Scientist: The surface this binder covers belongs to RimM, a ribosome maturation factor from Lactobacillus delbrueckii subsp. bulgaricus. The binder is a 75-residue miniprotein.

The target sequence is MNYYNVGKIIATHGLKGEVKVALTTDFPEDRFRAGSRLYLGDDSREVTVAAGRPFKQFWLVTFAEITDIDQAEKLKGTEILISEEDQGELPDGVYYYRELLGCKVLDDESGEEIGELTDIEAPGANDIWEVTDKNGKSFWLPYIPQVVKSVDIDKKEVRVELMEGLR

The starting binder is SLNLTIQKKGDLWALRGDDVLIFLIKQGNILNAYIKVEGYKPMAFEFPLTEELTEELAKKYTKKVFKKFEEEINQ

Backbone model:
Amino acid sequence: MNYYNVGKIIATHGLKGEVKVALTTDFPEDRFRAGSRLYLGDDSREVTVAAGRPFKQFWLVTFAEITDIDQAEKLKGTEILISEEDQGELPDGVYYYRELLGCKVLDDESGEEIGELTDIEAPGANDIWEVTDKNGKSFWLPYIPQVVKSVDIDKKEVRVELMEGLR
Amino acid sequence: SLNLTIQKKGDLWALRGDDVLIFLIKQGNILNAYIKVEGYKPMAFEFPLTEELTEELAKKYTKKVFKKFEEEINQ
Repeated sequence: MNYYNVGKIIATHGLKGEVKVALTTDFPEDRFRAGSRLYLGDDSREVTVAAGRPFKQFWLVTFAEITDIDQAEKLKGTEILISEEDQGELPDGVYYYRELLGCKVLDDESGEEIGELTDIEAPGANDIWEVTDKNGKSFWLPYIPQVVKSVDIDKKEVRVELMEGLR
Repeated sequence: SLNLTIQKKGDLWALRGDDVLIFLIKQGNILNAYIKVEGYKPMAFEFPLTEELTEELAKKYTKKVFKKFEEEINQ
């Protein structure tokens, strides 16, 4: 089973087993939500998130299995991992970029292939997508429900409704 | 100096010229603006906006977006 790094324990916080986590994941609010199943270190010790909250550029996390500072101190330097199986459990409408990149982009009404999803940028509140056609010409669209109508990761297909000026 | 074709569909405004694309999306009391200029990474800017976006306002915010873009690339 493959594991992916979501962060690293860099310090303890307080006296009740809370740890300070340096983030690797782009989705800390999802990864460190209460009830999340995560794994610690090279032996992939399973732990369950009891609570998580932002703290400056870090997250503060408690695990159900780690209840005091003595236990938490032993975890300093430990990487926090998520299993491949659990990594696919994102909220509806939230996808990993690696799952989206390379998807065929289809016009929702006609089914015509417009191009391939070749880049995703997150400059602000909405992601924006670059679609590149068969001729190497590209255009951008915003990831909002009004434009992106469906995503099928299994088929590697995305359906969009474009306004005329987008291309 | 910018001749932009302006299109609107629902809450999305798209303003397009030869080498530039701007999206304006009003989400609550925030206008989210995106600009993609040929050769540059896309950028986003936020503006407070409590009234409905009109074509006149879209043109005004487009000018503000270009000014902010120019400031970012000319540091």

What does that surface look like?

Colleague: It combines strands and loops. Target residues Ile128, Trp140, Pro142, Ile144, Met163 and Leu166 offer nonpolar side chains, with polar Glu121, Asn126, Gln146 and Glu161 nearby. The binder lays a sheet across them. Every structure and effect we discuss is computed, not measured.

Scientist: Is F23Y predicted to be a gain-of-affinity mutation?

Colleague: No, predicted affinity is about unchanged. Phe23, on the binder's second strand, rests against target Trp140, Leu141, Pro142 and Leu166. Tyrosine keeps those contacts and adds a hydrogen bond to the Trp140 backbone. Burying a hydroxyl means stripping away its water, which may cancel the gain.

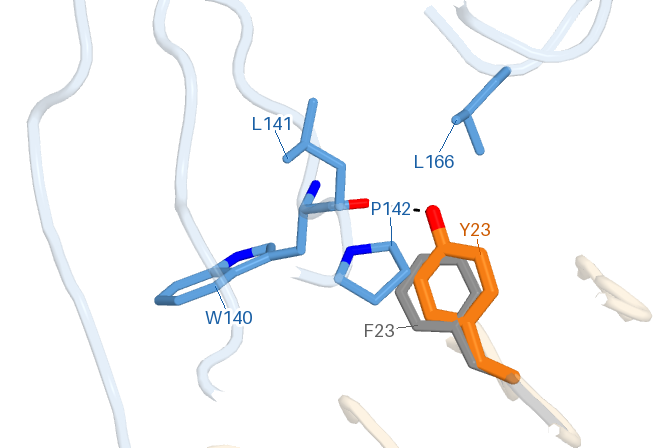
F23Y beside target Trp140, Leu141, Pro142 and Leu166, with the old side chain gray, the new one orange and target residues blue. Only one of the repeated predictions is pictured each time, with dashes for its possible hydrogen bonds; some don't hold up in repeat predictions, and the text doesn't count them.

Scientist: Can L12A+P42K be regarded as beneficial?

Colleague: No, it is predicted to be very detrimental. Binder Leu12, on the first strand, covers target Pro142, Ile144 and Met163, while the loop residue Pro42 meets target Glu121, Ile128 and Trp140. The variant cannot be placed reliably. Alanine removes nonpolar bulk and lysine brings charge to a largely greasy spot, so either could be responsible.

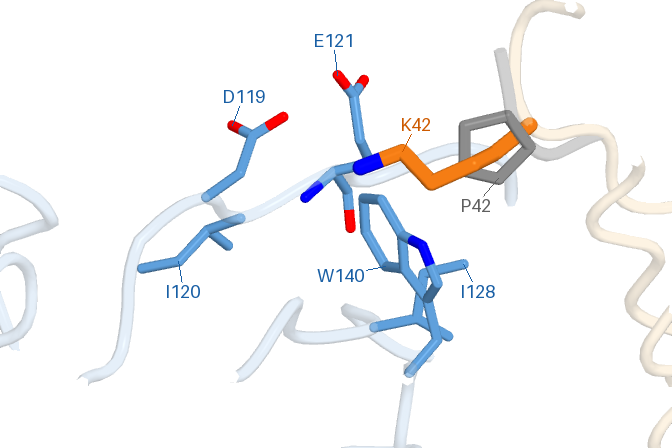
P42K near target Glu121, Ile128 and Trp140, with the variant laid onto the earlier design's pose.

Scientist: I only want variants with better predicted binding. Does Q27E+A44V qualify?

Colleague: It doesn't; predicted binding goes down. On the binder's second strand, Glu27 keeps the hydrogen bond Gln27 makes to target Asn126. On the fourth, Val44 touches target Gly124 as well as Pro123, the partner of Ala44. Elsewhere, binder Arg16 loses its bond to the Gly165 backbone and binder Ile25 leaves Pro142. The fit may shift, but neither mutation can be singled out.

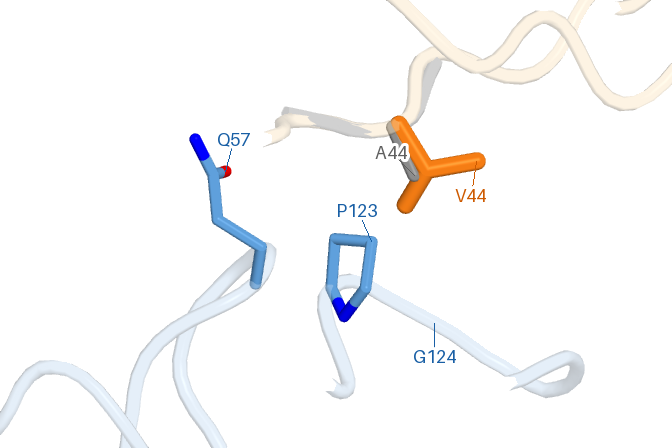
A44V near target Pro123 and Gly124, with the old binder laid onto the new pose.

Scientist: Where does L12I+A44L land relative to the running best?

Colleague: Far below it in the predictions, with no trustworthy arrangement on the target. Isoleucine branches closer to the backbone than leucine, which might spoil the fit of binder position 12 against Pro142 and Ile144. Leu44 also adds bulk beside target Pro123, and this trial cannot separate the two.

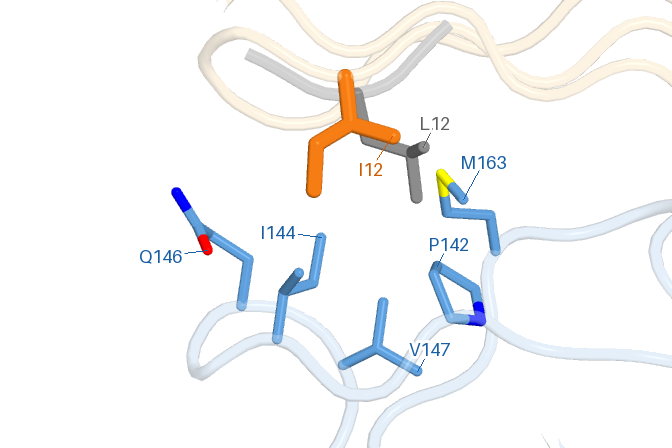
L12I with target Pro142, Ile144 and Met163.

Scientist: Does K9H+A14G raise predicted affinity?

Colleague: No, it stays about level. Lys9, in a binder loop, forms a salt bridge with target Glu161. Histidine gives that up but lies against Gln146, Glu161 and Met163, and bonds to the Gln146 backbone. On the first strand, Gly14 only grazes the Met163 that Ala14 rests on. The salt bridge and the methyl group both look dispensable, unless histidine's contacts compensate.

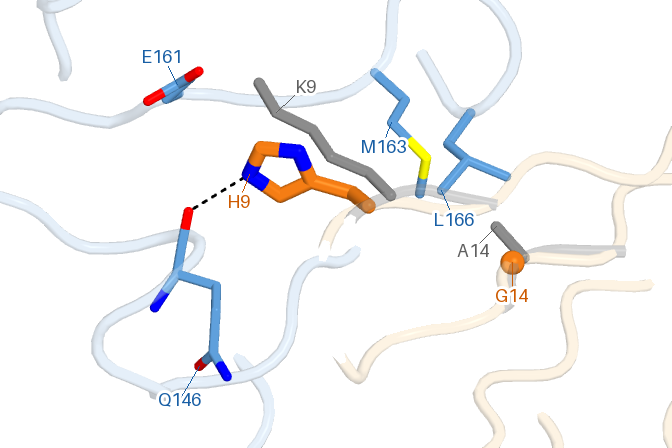
K9H+A14G with target Gln146, Glu161, Met163 and Leu166.

Scientist: Is K8N+D11L expected to help engage the target?

Colleague: No, it is predicted to be detrimental. Both are binder loop positions. Before and after, position 8 just brushes target Met163 and position 11 just brushes Gln146. Binder Arg16 loses its bond to Gly165, but that also happens with K9H+A14G, so the contacts don't explain the decline. We still have the starting design as the running best.

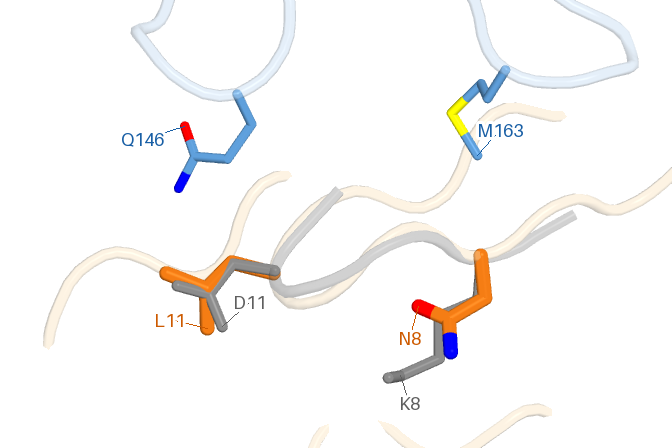
K8N+D11L near target Gln146 and Met163.

Scientist: Does P42M make the cut on predicted binding?

Colleague: It does; predicted binding goes up, and this becomes the running best. Binder Pro42 contacts target Glu121, Ile128 and Trp140, whereas Met42 contacts Pro123, Ile128 and Trp140. A longer, flexible, uncharged side chain probably fills this nonpolar patch better. Binder Arg16 also settles against Leu166, and the design improves despite losing the bond from binder Gln27 to Asn126.

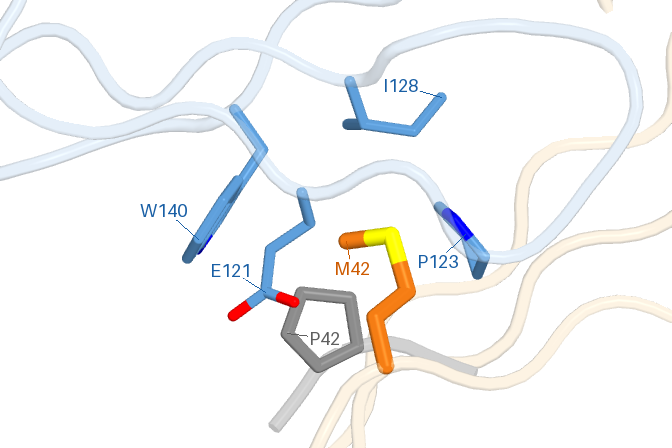
P42M with target Glu121, Pro123, Ile128 and Trp140.

Scientist: With Met42 carried forward, where does A44F land?

Colleague: Below the running best in predicted binding. Binder Ala44 touches target Pro123, and phenylalanine extends to Gly124. Binder Tyr34 gains a bond to the Ala125 backbone, while Arg16 slips off Leu166. The rigid ring may sit awkwardly against this target loop, so touching more of it need not help.

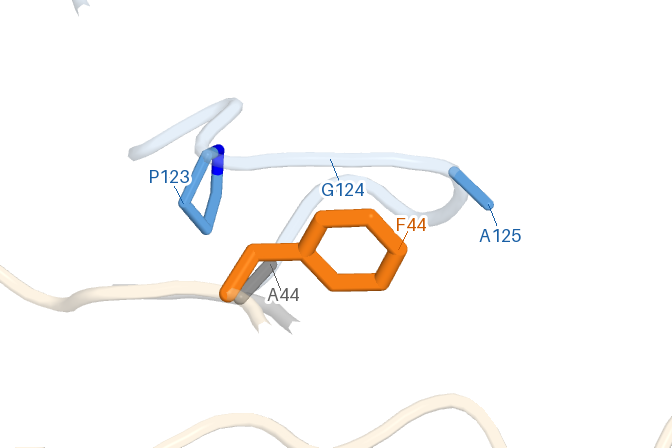
A44F beside target Pro123, Gly124 and Ala125.

Scientist: Is F23Y+A44I a gain in predicted affinity?

Colleague: No, it is a large loss. The contacts of binder Phe23 with Trp140, Pro142 and Leu166, and of Ala44 with Pro123, give way to an uncertain placement. Since F23Y alone is neutral in the starting design, suspicion falls on the branched isoleucine, although the mutations could interact.

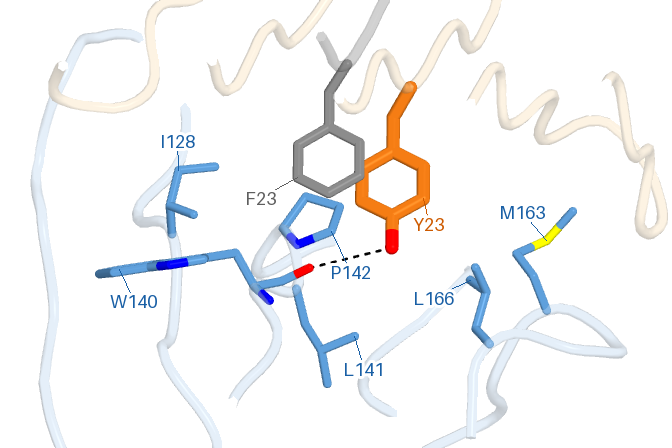
F23Y with target Trp140, Pro142 and Leu166.

Scientist: Would D11N+I25N count as beneficial?

Colleague: No, the prediction is much worse, and the binder has no dependable position. In the running best, binder Asp11 hydrogen-bonds to target Gln146, and Ile25, on the second strand, covers Pro142 and Ile144. Asparagine could in principle still bond to Gln146, but it is a poor partner for two nonpolar side chains. That makes I25N the likelier cause, though it isn't isolated.

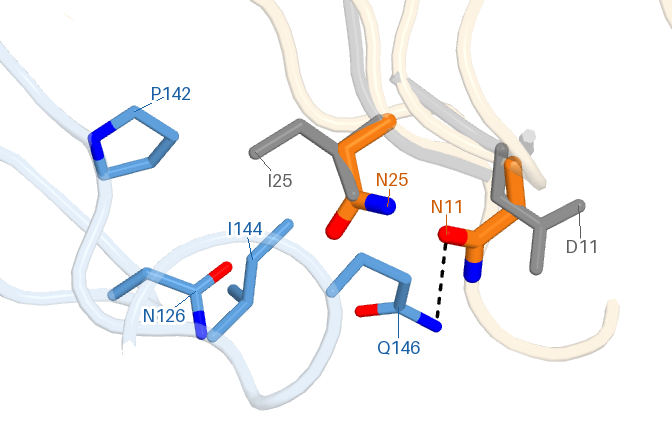
D11N+I25N near target Pro142, Ile144 and Gln146.

Scientist: Does R16K+A44L qualify as a predicted improvement?

Colleague: It doesn't; modelled binding is flat. Arg16, on the binder's first strand, bonds to the backbones of target Gly165 and Leu166, and lysine keeps only the Leu166 bond. Leu44 spreads over Pro123, Gly124 and Ala125, and binder Lys36 gains a salt bridge to Glu121. Gains and losses may balance. Position 44 can evidently hold leucine here, which points toward L12I in the earlier pairing, though the backgrounds differ.

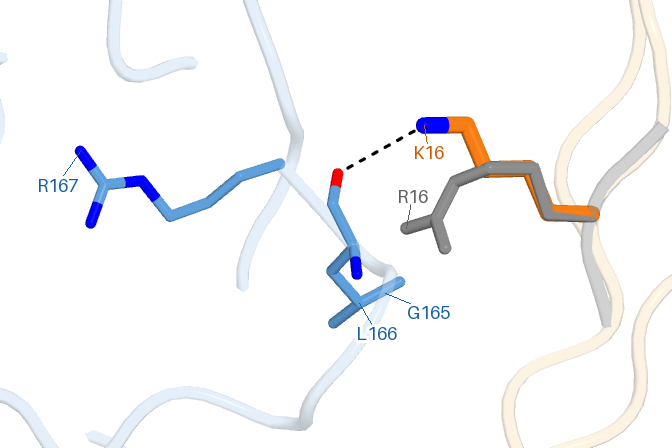
R16K near target Gly165, Leu166 and Arg167, with the old binder laid onto the new pose.

Scientist: How does K9Y compare with the running best?

Colleague: It is predicted to be on par. Binder Lys9 touches target Glu161 and Met163, and tyrosine retains only Met163. As with histidine, the salt bridge disappears at no apparent cost, perhaps because a charge pair near solvent contributes little.

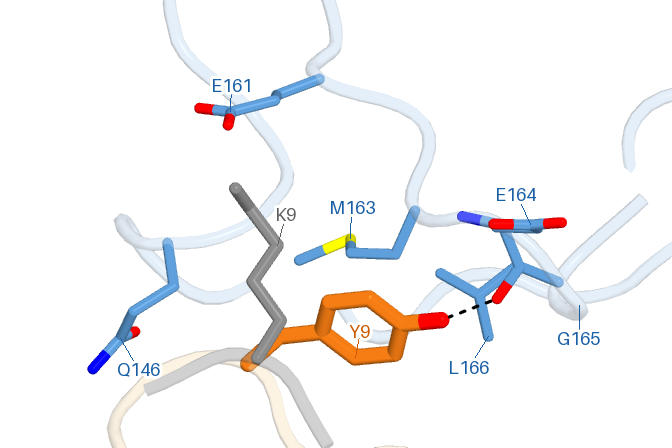
K9Y with target Glu161 and Met163.

Scientist: Does F23Y alone raise predicted affinity with Met42 present?

Colleague: No, it is about unchanged. Tyr23 again bonds to the target's Trp140 backbone, but it loses the contact Phe23 has with Leu166. Binder Leu21 also leaves Trp140, and Ile25 leaves Pro142. The hydrogen bond seems to be traded for nonpolar contact.

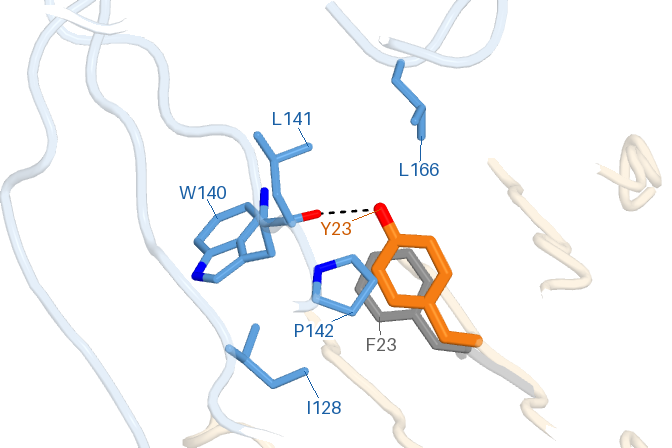
F23Y with target Trp140, Pro142 and Leu166.

Scientist: Is F23Y+A44M beneficial?

Colleague: No, it is predicted to be detrimental. Binder Tyr23 makes the same trade, and Met44 reaches beyond target Pro123 to Gly124. New hydrogen bonds, from binder Gln27 to Asn126 and from the Met42 backbone to Glu121, don't rescue it. Because F23Y alone is neutral in this background, A44M appears to bring the cost, at least alongside tyrosine. The contacts don't reveal why leucine fares better there.

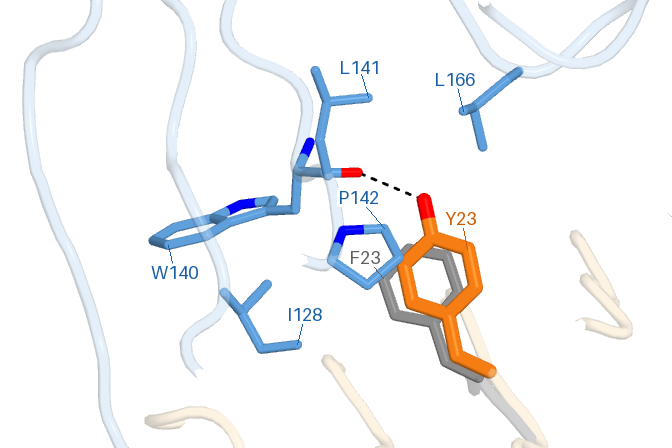
F23Y near target Ile128, Trp140, Pro142 and Leu166.

Scientist: Does L2I+K8L meet the bar for better predicted binding?

Colleague: It does; predicted binding rises greatly, making it the running best. Binder loop position 2 has no consistent target contact with either side chain. Lys8 only skims target Met163, whereas Leu8 nestles against Met163, Gly165 and Leu166. Binder Leu12 and Ala14 lose contact with Met163, and Lys9 comes near the like-charged target Lys149, yet the design gains. Covering that nonpolar loop with leucine is the likely reason, although L2I may contribute indirectly.

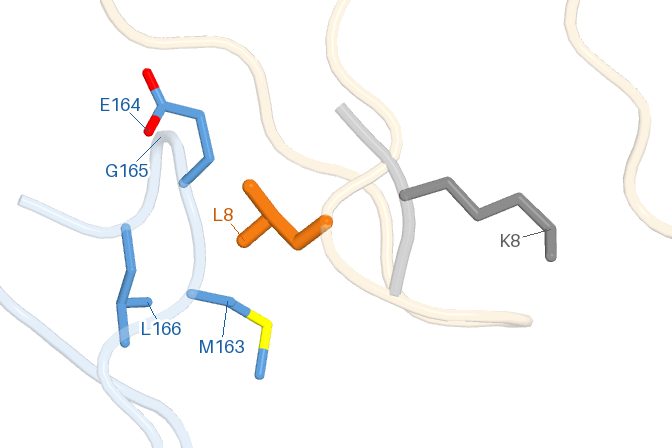
K8L with target Met163, Glu164, Gly165 and Leu166.

Scientist: Which design is best overall?

Colleague: The one carrying L2I+K8L+P42M. Its modelled interface is confident, and its predicted binding is far better than that of the start.

Its sequence is SINLTIQLKGDLWALRGDDVLIFLIKQGNILNAYIKVEGYKMMAFEFPLTEELTEELAKKYTKKVFKKFEEEINQ

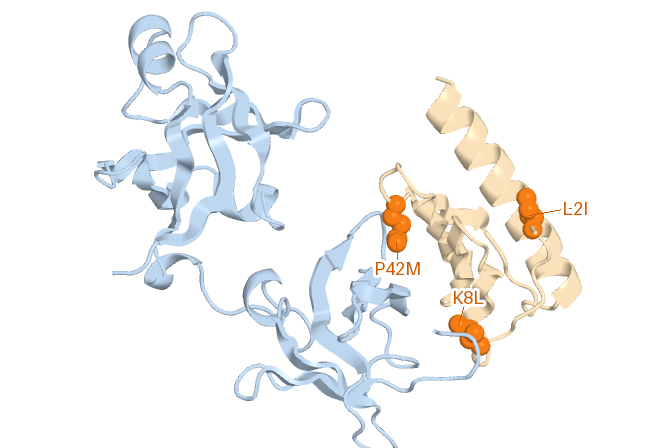
The whole final complex, with the target pale blue, the binder pale orange and the side chains that differ from the start as orange spheres.

Scientist: So what does this target want from a binder?

Colleague: The predictions favor well-fitted nonpolar coverage. On the binder, that means methionine at 42 against target Pro123, Ile128 and Trp140, and probably leucine at 8 against Met163 and Leu166. An aromatic ring at 23 lies over Trp140 and Pro142, with no advantage for tyrosine. Leu12 and Ile25 cover Pro142 and Ile144 and look worth keeping, since variants altering them fare very poorly, though always with a second mutation.

Binder Leu21 adds contact with Trp140, and Tyr34 hydrogen-bonds to Asn126, but neither is varied. Arg16 bonds to the Leu166 backbone, as lysine also can, and position 9 tolerates losing its charge.

The predictions favor leaving alanine at 44, where larger residues give no gain and usually accompany a loss. They also suggest avoiding polar or charged side chains at 25 and 42, and not assuming that an extra hydrogen bond improves a design.